# Editing an antibody against a bacterial demethylase

The target is a bacterial demethylase, or possibly one domain of it. The binding site combines a short helix, the glycine-rich loop after it, a nearby strand and one face of the C-terminal helices. The binder is an antibody Fv with a heavy chain (HC) and a light chain (LC).

Target sequence: MIEKFKTKVGWTVYKIPAIKTTLWGGFGICDHCNSSTDFGYLIPVLNHYCCEKCFRDWEKTARFYPEDLEVENKRIKYYENILNIIEKRGKE

Starting antibody: VH: QVQLVQSGAEVKKPGSSVKVSCEASGVTFRDSAFSWVRQAPGQGLEWMGGIVVYYELTNYAQKFQGRVTITADGLTSTVYMELSRLRSEDTAVYFCARILNDLKTKKVAIDIWGQGTMVTVSA VL: DIQMTQSPSSLSASVGDRVTITCRASQSIPKRLNWYQQKPGKAPSLLIFSASRLESGVPSRFSGSGSGTDFTLTISSLQPEDFATYYCQQYNPGLYTFGQGTKVEIK

Predicted structure:
Amino acid sequence: MIEKFKTKVGWTVYKIPAIKTTLWGGFGICDHCNSSTDFGYLIPVLNHYCCEKCFRDWEKTARFYPEDLEVENKRIKYYENILNIIEKRGKE
Amino acid sequence: QVQLVQSGAEVKKPGSSVKVSCEASGVTFRDSAFSWVRQAPGQGLEWMGGIVVYYELTNYAQKFQGRVTITADGLTSTVYMELSRLRSEDTAVYFCARILNDLKTKKVAIDIWGQGTMVTVSA
Amino acid sequence: DIQMTQSPSSLSASVGDRVTITCRASQSIPKRLNWYQQKPGKAPSLLIFSASRLESGVPSRFSGSGSGTDFTLTISSLQPEDFATYYCQQYNPGLYTFGQGTKVEIK
């Protein structure tokens, strides 16, 4: 199940399972440490998919920059199109 | 031994459509993802779009949005690409190719390519 | 879509030369970048994945570097079989893009 939430400082994040059905590339391999992960955190403002450790490390020091909201919003629109299809058609 | 075998060359008139097939063997088709990439004579590679078979999830490059449709048939393990409203600029070799996403080797790539299908658009 | 700009579009070099090809993404793509080699009449073949990792069987004279938006493919000592066209390719989830290619020719 894909979960959408906001960090304390206000960035949108998606928790995405990296099960075998996530074959589009870029999901399941942490962009920070290159580890494989069963689920991870897509951070649209960074365009990163992170394992939990790398996400928590980023979250500790993340700052909110209003000038980056336009980039975040464009990426949210892009990714939500893909993620909604995955959620709608996913079979458990 | 993964193989992608494409349908034969086609000659088309402007304004028509072409549908190229790509039969996959040596893979679990349902668990696979594929791209279509074209190359006009003397030109570079152009990613057209792709499909994740399990989800029937497609996405297309902006240049081809509205003209290209990629589909998959699990019964025949075949991926199709249909390009409509053909123009002379669409004359190219069209490749199907497998998208590999291997979490063990941490590799994401287009790794296996079909032989290519020449589509010629002329009046 | 994420634009990929390669430089140069072509170059002439001699056997033994060091060759450097660059690729710039229009937005950050961490290390989601591959390099391919294509010889005339053939499909492309993978050289480098994840910006810097060598595909199995690729000679160690090939190397890749970079992250974010700026990436480099280097051939440390050009060999006769390396005369080909080279493409970078980004793999942001769901939407890929190739650079326009760099043709490496015999001087």
């Amino acid at each position: 199940m894909i979960e959408k939430f906001k960090t304390k400082v206000g960035w949108t994040v998606y928790k995405i399972p990296a099960i075998k059905t996530t074959l589009w590339g870029g999901f399941g391999i942490c962009d920070h440490c290159n580890s494989s992960t069963d689920f991870g955190y897509l951070i649209p403002v960074l365009n990163h998919y992170c394992c939990e450790k790398c996400f928590r490390d980023w979250e500790k020091t993340a700052r909110f920059y209003p000038e980056d909201l336009e980039v975040e919003n464009k990426r949210i629109k892009y990714y939500e199109n893909i993620l909604n299809i995955i959620e709608k058609r996913g079979k458990e | 031994q993964v193989q992608l075998v494409q349908s034969g060359a086609e000659v088309k008139k402007p304004g028509s459509s072409v549908k190229v097939s790509c039969e996959a063997s040596g893979v679990t088709f349902r668990d696979s993802a594929f791209s279509w990439v074209r190359q006009a004579p003397g030109q570079g590679l152009e990613w057209m779009g792709g499909i994740v078979v399990y989800y029937e999830l497609t996405n297309y490059a902006q240049k081809f949005q509205g003209r290209v449709t990629i589909t998959a048939d699990g019964l025949t393990s075949t991926v199709y690409m249909e390009l409509s409203r053909l123009r002379s600029e669409d004359t190219a070799v069209y490749f199907c190719a497998r998208i590999l996403n291997d979490l063990k080797t941490k590799k994401v790539a287009i790794d296996i390519w079909g032989q290519g299908t020449m589509v010629t658009v002329s009046a | 879509d994420i634009q990929m700009t390669q430089s140069p579009s072509s170059l002439s070099a001699s056997v033994g030369d060091r060759v450097t090809i660059t690729c710039r993404a229009s937005q950050s793509i961490p290390k989601r970048l591959n390099w391919y080699q294509q010889k005339p009449g053939k499909a492309p073949s993978l050289l480098i994945f994840s910006a810097s990792r060598l595909e199995s069987g690729v000679p160690s004279r090939f190397s890749g570097s970079g992250s974010g938006t700026d990436f480099t493919l280097t051939i440390s000592s050009l060999q006769p079989e390396d005369f080909a066209t080279y493409y970078c390719q980004q793999y942001n989830p769901g939407l890929y893009t190739f650079g326009q290619g760099t043709k490496v020719e015999i001087k």

Residues are numbered sequentially along each chain, not by an antibody numbering scheme. Those marked HC or LC belong to the antibody, and all others to the target. Every structure and every effect on binding described here is computed, not measured. Each trial edits the current lead, initially the starting antibody, and is compared with it.

## Trial 1: LC Leu95 to Gly

LC Leu95, in CDR-L3, only grazes target Trp24 and Tyr78. Replacing it with glycine is strongly disfavored by the calculation, and the starting antibody remains the current lead.

The variant has no reliably predicted binding pose. Such light contacts hardly explain this, but glycine may loosen a loop that leucine helps to shape.

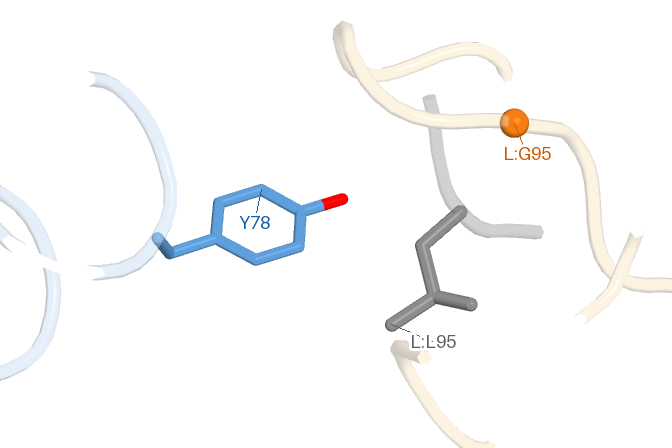
LC Leu95 to Gly near target Tyr78, with the old side chain in gray, the new residue in orange and the target in blue. Each close-up shows one of several predicted models, with close polar atoms joined by dashes; the text goes by what most predictions agree on, which may be fewer bonds.

## Trial 2: HC Val108 to Thr and LC Asn92 to Gln

HC Val108, in CDR-H3, rests against target Gly25, while LC Asn92, in CDR-L3, hydrogen-bonds to Asn47 and Tyr79. The calculation favors the pair of edits, and both enter the current lead.

HC Thr108, similar in shape to valine, keeps the Gly25 contact. The longer LC Gln92 trades its predecessor's hydrogen bonds for packing against Tyr78, and HC Tyr55 gains a hydrogen bond to the Lys20 backbone. The fit may be better overall, but neither edit can be credited alone.

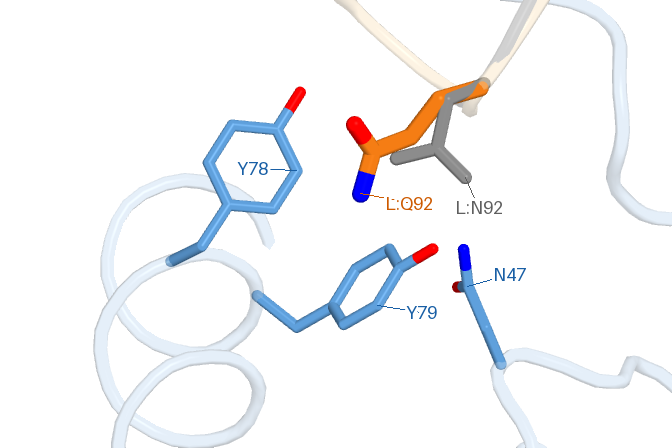
LC Asn92 to Gln with target Asn47, Tyr78 and Tyr79.

## Trial 3: HC Val52 to Leu and HC Asn101 to Lys

HC Val52, in CDR-H2, sits against target Leu23 and Trp24. HC Asn101, in CDR-H3, hydrogen-bonds to the backbone of Thr22 and Phe27 and contacts Gly25. Together the edits are heavily disfavored, so both are dropped.

The model cannot place this variant with confidence. Leucine may crowd the helix, or lysine may fit poorly against the backbone; the trial cannot separate these possibilities.

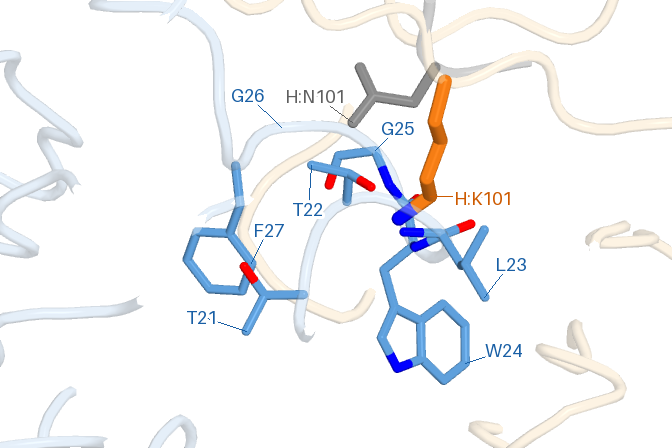
HC Asn101 to Lys beside target Thr21 through Phe27, with the variant laid onto the earlier pose.

## Trial 4: LC Pro93 to Thr

LC Pro93, in CDR-L3, nestles against target Gly26, Phe27 and Tyr79, and its backbone hydrogen-bonds to Tyr78. Threonine is disfavored, and proline stays.

LC Thr93 keeps the backbone bond and leans on Tyr78, but loses the other packing. LC Arg32 also switches backbone partners, from Asn47 to Gly26 and Ile29. Proline's compact, nonpolar ring probably suits this aromatic niche better.

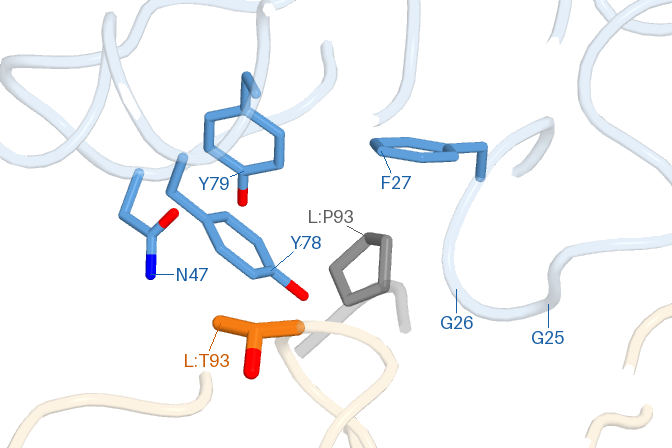
LC Pro93 to Thr with target Gly26, Phe27, Tyr78 and Tyr79.

## Trial 5: LC Pro30 to Lys

LC Pro30, in CDR-L1, lies against target Asp31 and His48. The calculation disfavors lysine here, leaving the current lead unchanged.

LC Lys30 touches the same residues without forming a salt bridge to Asp31, and LC Gln92 loses its Tyr78 contact. The flexible, charged side chain seems to bring no local benefit.

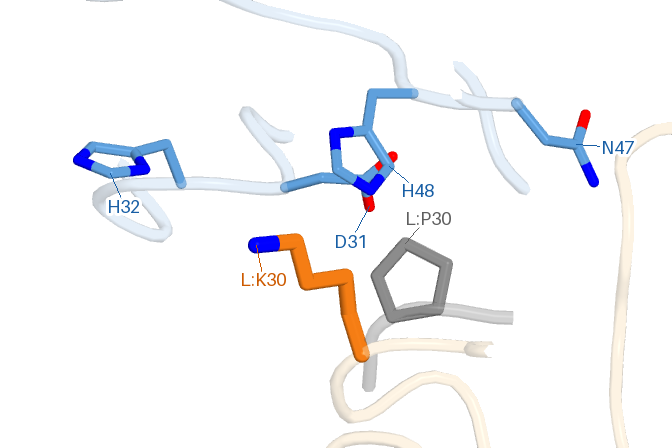
LC Pro30 to Lys near target Asp31 and His48.

## Trial 6: HC Asn101 to His

This edit acts alone on HC Asn101, which bonds to the target backbone at Thr22 and Phe27 and packs against Thr22 and Gly25. Histidine is favored by the calculation and joins the current lead.

HC His101 gives up the Thr22 hydrogen bond but keeps the one to Phe27 and extends its packing to Ile29. HC Ile99 and LC Tyr96 also settle against Trp24. A flat ring that can still hydrogen-bond likely suits the exposed backbone of this glycine-rich loop.

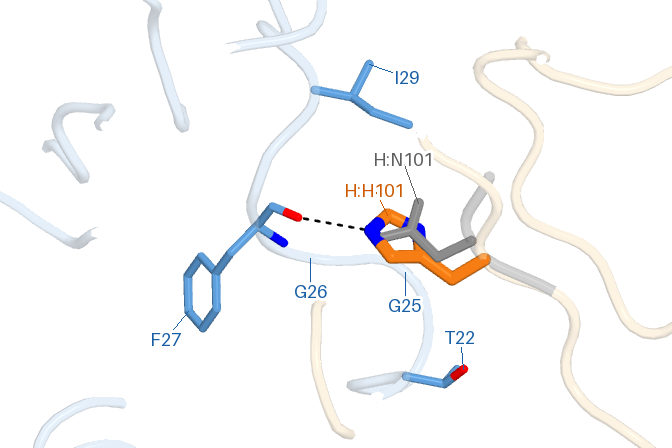
HC Asn101 to His with target Thr22, Gly25, Phe27 and Ile29.

## Trial 7: HC Lys106 to Gly and LC Gln92 to Gly

HC Lys106, in CDR-H3, brushes target Ile29 and Asn34 through Ser36, while LC Gln92 rests on Tyr78. The double edit is sharply disfavored and is discarded.

The glycines make only faint contacts, the pose shifts, and HC Asn59 and HC Ile99 come away from Trp24. Lost side chains and looser loops could both contribute, and the share of each edit is unknown.

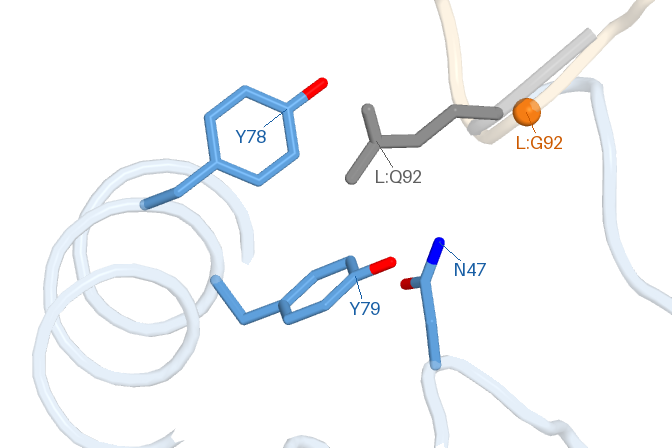
LC Gln92 to Gly near target Asn47, Tyr78 and Tyr79.

## Trial 8: HC Leu57 to Gln

HC Leu57, in CDR-H2, fills a hydrophobic patch formed by target Leu23, Trp24, Ile82, Ile85 and Ile86. The calculation strongly disfavors glutamine, so leucine is retained.

HC Gln57 just reaches Ile85. The antibody shifts, breaking the salt bridge from HC Glu56 to Arg89 and the hydrogen bond from HC Asn59 to Tyr78. A polar amide is probably a poor substitute for a hydrophobic anchor.

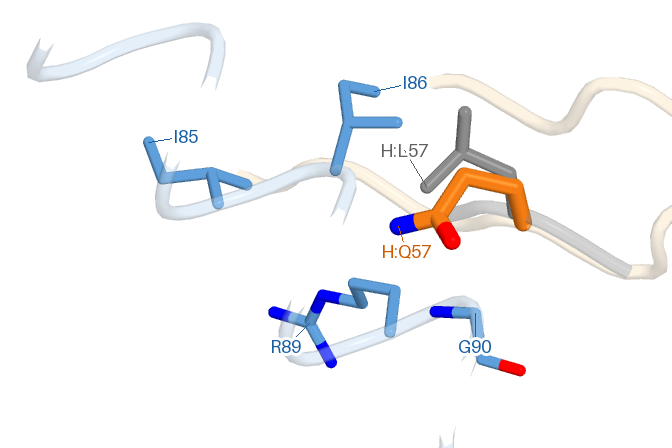
HC Leu57 to Gln near target Ile85, Ile86 and Arg89, with the old binder laid onto the new pose.

## Trial 9: HC Asp31 to Glu and HC Tyr55 to Leu

HC Asp31, in CDR-H1, lightly touches target Thr21. HC Tyr55, in CDR-H2, lies across Ile19, Ile86 and Arg89. This combination is disfavored, and neither edit is kept.

HC Glu31 skims Leu23, while HC Leu55 holds Ile86 and Arg89 but loses Ile19. Some Trp24 packing also rearranges. Tyrosine's larger ring may span this surface better, although the effect of losing it is not isolated.

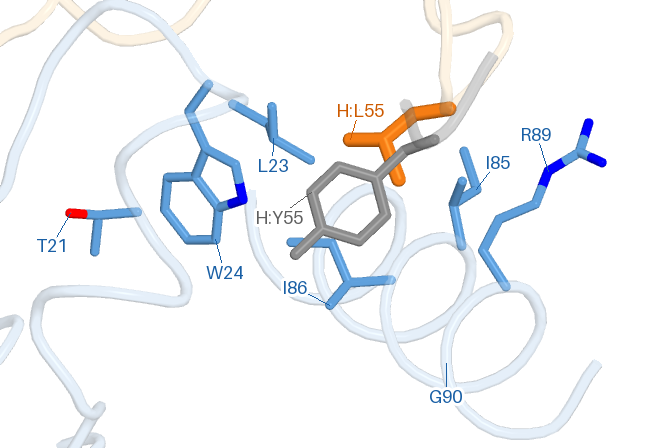
HC Tyr55 to Leu with target Thr21, Ile86 and Arg89.

## Trial 10: LC Arg32 to Tyr

LC Arg32, in CDR-L1, forms a salt bridge with target Asp31 and a hydrogen bond to the Asn47 backbone. Tyrosine is disfavored by a wide margin, and arginine remains.

LC Tyr32 hydrogen-bonds to Asp31 and the Gly26 backbone, but the salt bridge and the Asn47 bond are gone. Neutral hydrogen bonds apparently cannot replace arginine's interactions.

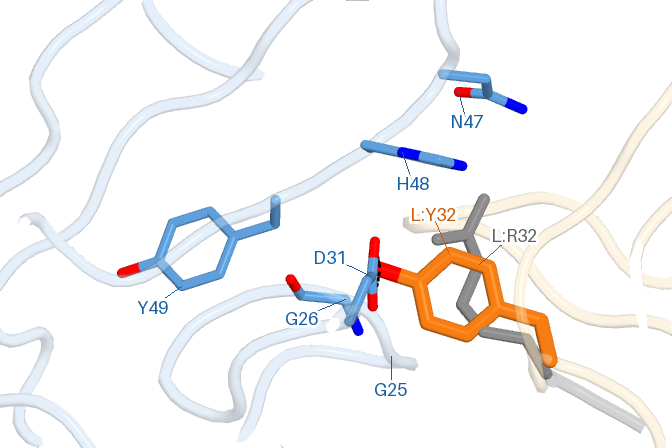
LC Arg32 to Tyr with target Gly26, Asp31 and Asn47.

## Trial 11: HC Ala33 to Glu

HC Ala33, in CDR-H1, makes slight contact with target Thr22. Glutamate is strongly disfavored by the calculation and is not adopted.

HC Glu33 finds no stable partner on the target. The pose moves, pulling HC Leu57 off Ile85 and HC Asn59 off Trp24 and Tyr78. There may be no room here for a larger, charged group.

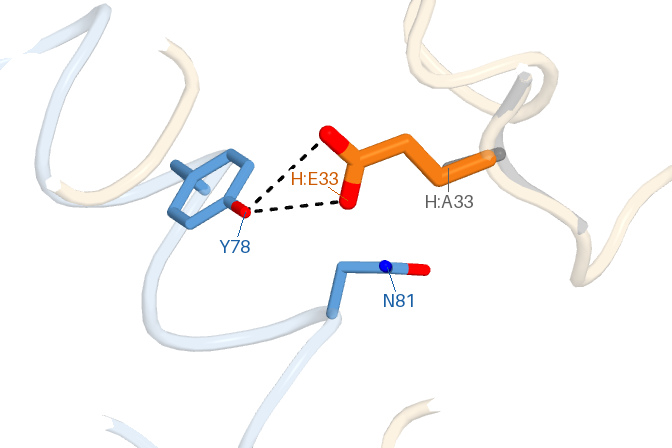
HC Ala33 to Glu with target Tyr78 and Asn81, with the old binder laid onto the new pose.

## Trial 12: HC Asp102 to Arg and HC Leu103 to Phe

In CDR-H3, HC Asp102 grazes target Ile29. HC Leu103 packs against Gly28 and Ile29, and its backbone hydrogen-bonds to Ser36. The calculation heavily disfavors the pair, and the current lead stands.

HC Arg102 makes no lasting target contact. HC Phe103 spreads over Ala18, Gly28 and Ser36 through Asp38, but loses Ile29 and the backbone bond. Either the charge reversal or the added bulk could disturb the loop, so touching more residues need not help.

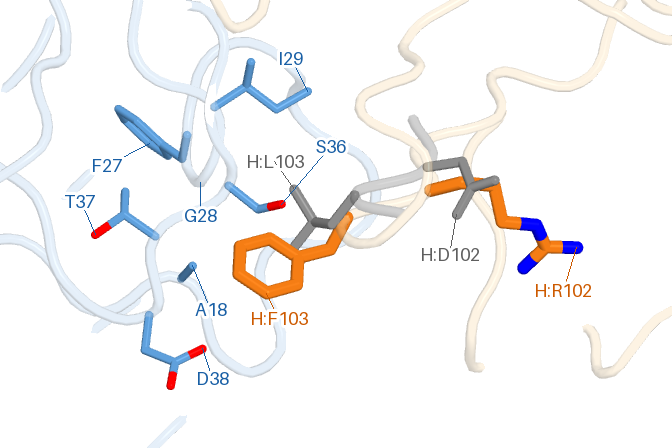
HC Asp102 to Arg and HC Leu103 to Phe near target Ala18, Gly28, Ile29 and Ser36.

## Trial 13: HC Lys107 to Thr and LC Arg32 to Tyr

HC Lys107, in CDR-H3, has only a glancing contact with target Ile29, while LC Arg32 engages Asp31 and the Asn47 backbone. These edits are strongly disfavored together, and both are set aside.

No dependable pose emerges. LC Tyr32 was already costly on its own, so this says little about HC Thr107 beyond its failure to compensate.

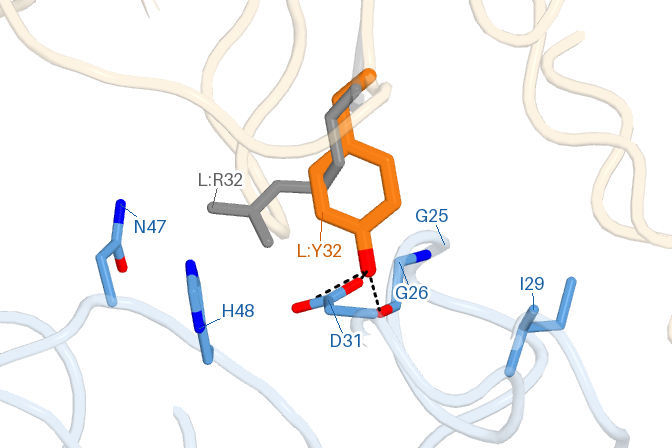
LC Arg32 to Tyr near target Ile29, Asp31 and Asn47.

## Trial 14: LC Arg32 to Gln

Here LC Arg32, the partner of target Asp31 and Asn47, becomes a smaller, neutral amide. The calculation strongly disfavors glutamine, and the current lead keeps arginine.

LC Gln32 hydrogen-bonds to Asp31 but, like tyrosine, loses the salt bridge and the Asn47 backbone bond. Since a slim and a bulky neutral residue fare alike, arginine's charge and reach probably matter most.

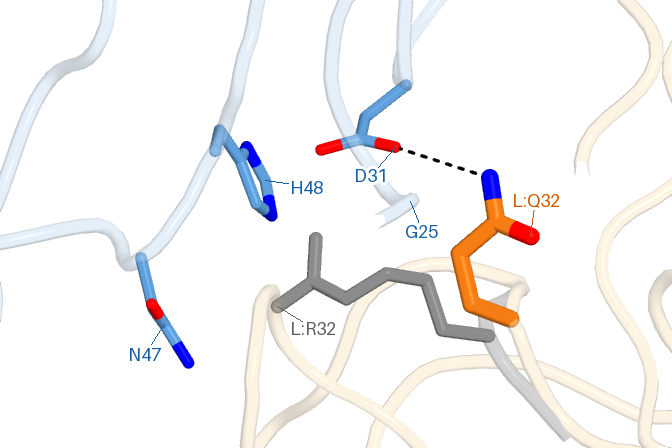
LC Arg32 to Gln with target Asp31 and Asn47.

## Trial 15: LC Pro30 to Tyr

LC Pro30 still rests against target Asp31 and His48. Its replacement by tyrosine is favored, and the variant becomes the current lead.

LC Tyr30 preserves both contacts, adds packing against Leu46 and hydrogen-bonds to that residue's backbone. LC Arg32 now also packs against Asp31. Unlike lysine, tyrosine appears to put its extra length to use, offering a broad ring and a well-placed hydroxyl.

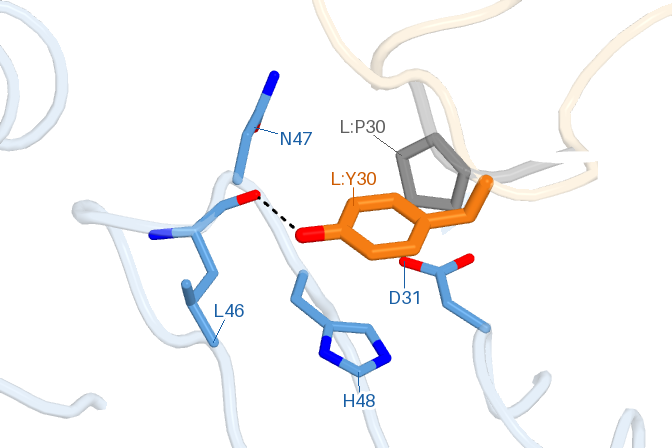
LC Pro30 to Tyr with target Asp31, Leu46 and His48.

## Trial 16: LC Gln27 to Arg

LC Gln27, in CDR-L1, hydrogen-bonds to target Arg75. Arginine is disfavored by the calculation, so glutamine stays.

LC Arg27 puts a positive charge close to Arg75 in place of the hydrogen bond. The likely repulsion seems to outweigh a new bond between LC Gln92 and Asn47.

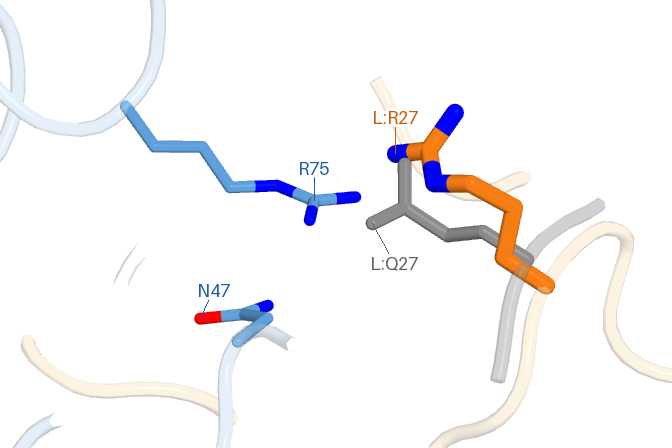
LC Gln27 to Arg near target Asn47 and Arg75.

## The resulting antibody

The best design is the lead from trial 15, carrying HC Asn101 to His, HC Val108 to Thr, LC Pro30 to Tyr and LC Asn92 to Gln. The calculation favors it strongly over the starting antibody and models its interface with confidence.

Final antibody: VH: QVQLVQSGAEVKKPGSSVKVSCEASGVTFRDSAFSWVRQAPGQGLEWMGGIVVYYELTNYAQKFQGRVTITADGLTSTVYMELSRLRSEDTAVYFCARILHDLKTKKTAIDIWGQGTMVTVSA VL: DIQMTQSPSSLSASVGDRVTITCRASQSIYKRLNWYQQKPGKAPSLLIFSASRLESGVPSRFSGSGSGTDFTLTISSLQPEDFATYYCQQYQPGLYTFGQGTKVEIK

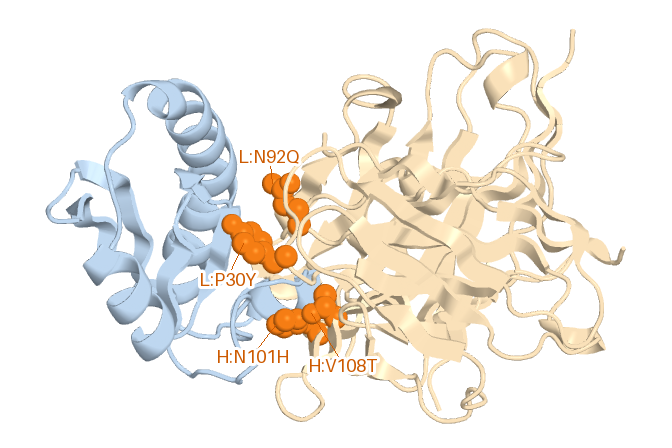
The final complex, with the target in pale blue, the antibody in pale orange and the changed side chains as orange spheres.

## What this target wants from a binder

The predictions favor a hydrophobic anchor, HC Leu57, against target Trp24, Ile82, Ile85 and Ile86. Around it, HC Tyr55 covers Ile86 and Arg89, HC Glu56 pairs with Arg89, and HC Asn59 bonds to Tyr78.

Along the target's glycine-rich loop, they favor close packing with backbone hydrogen bonds, supplied by HC His101, HC Leu103 and LC Tyr96, with compact LC Pro93 tucked against Phe27 and Tyr79. Near target Asp31, they favor the positive charge of LC Arg32 and the hydrogen-bonding ring of LC Tyr30. Target Arg75 is better met by neutral LC Gln27. HC Thr108 and LC Gln92 are supported only as a pair.

The predictions argue against a polar residue at HC 57, a neutral one at LC 32, a large acidic one at HC 33, threonine at LC 93, lysine at LC 30, positive charge at LC 27 and glycine at LC 95. Even residues that scarcely touch the target can be costly to change.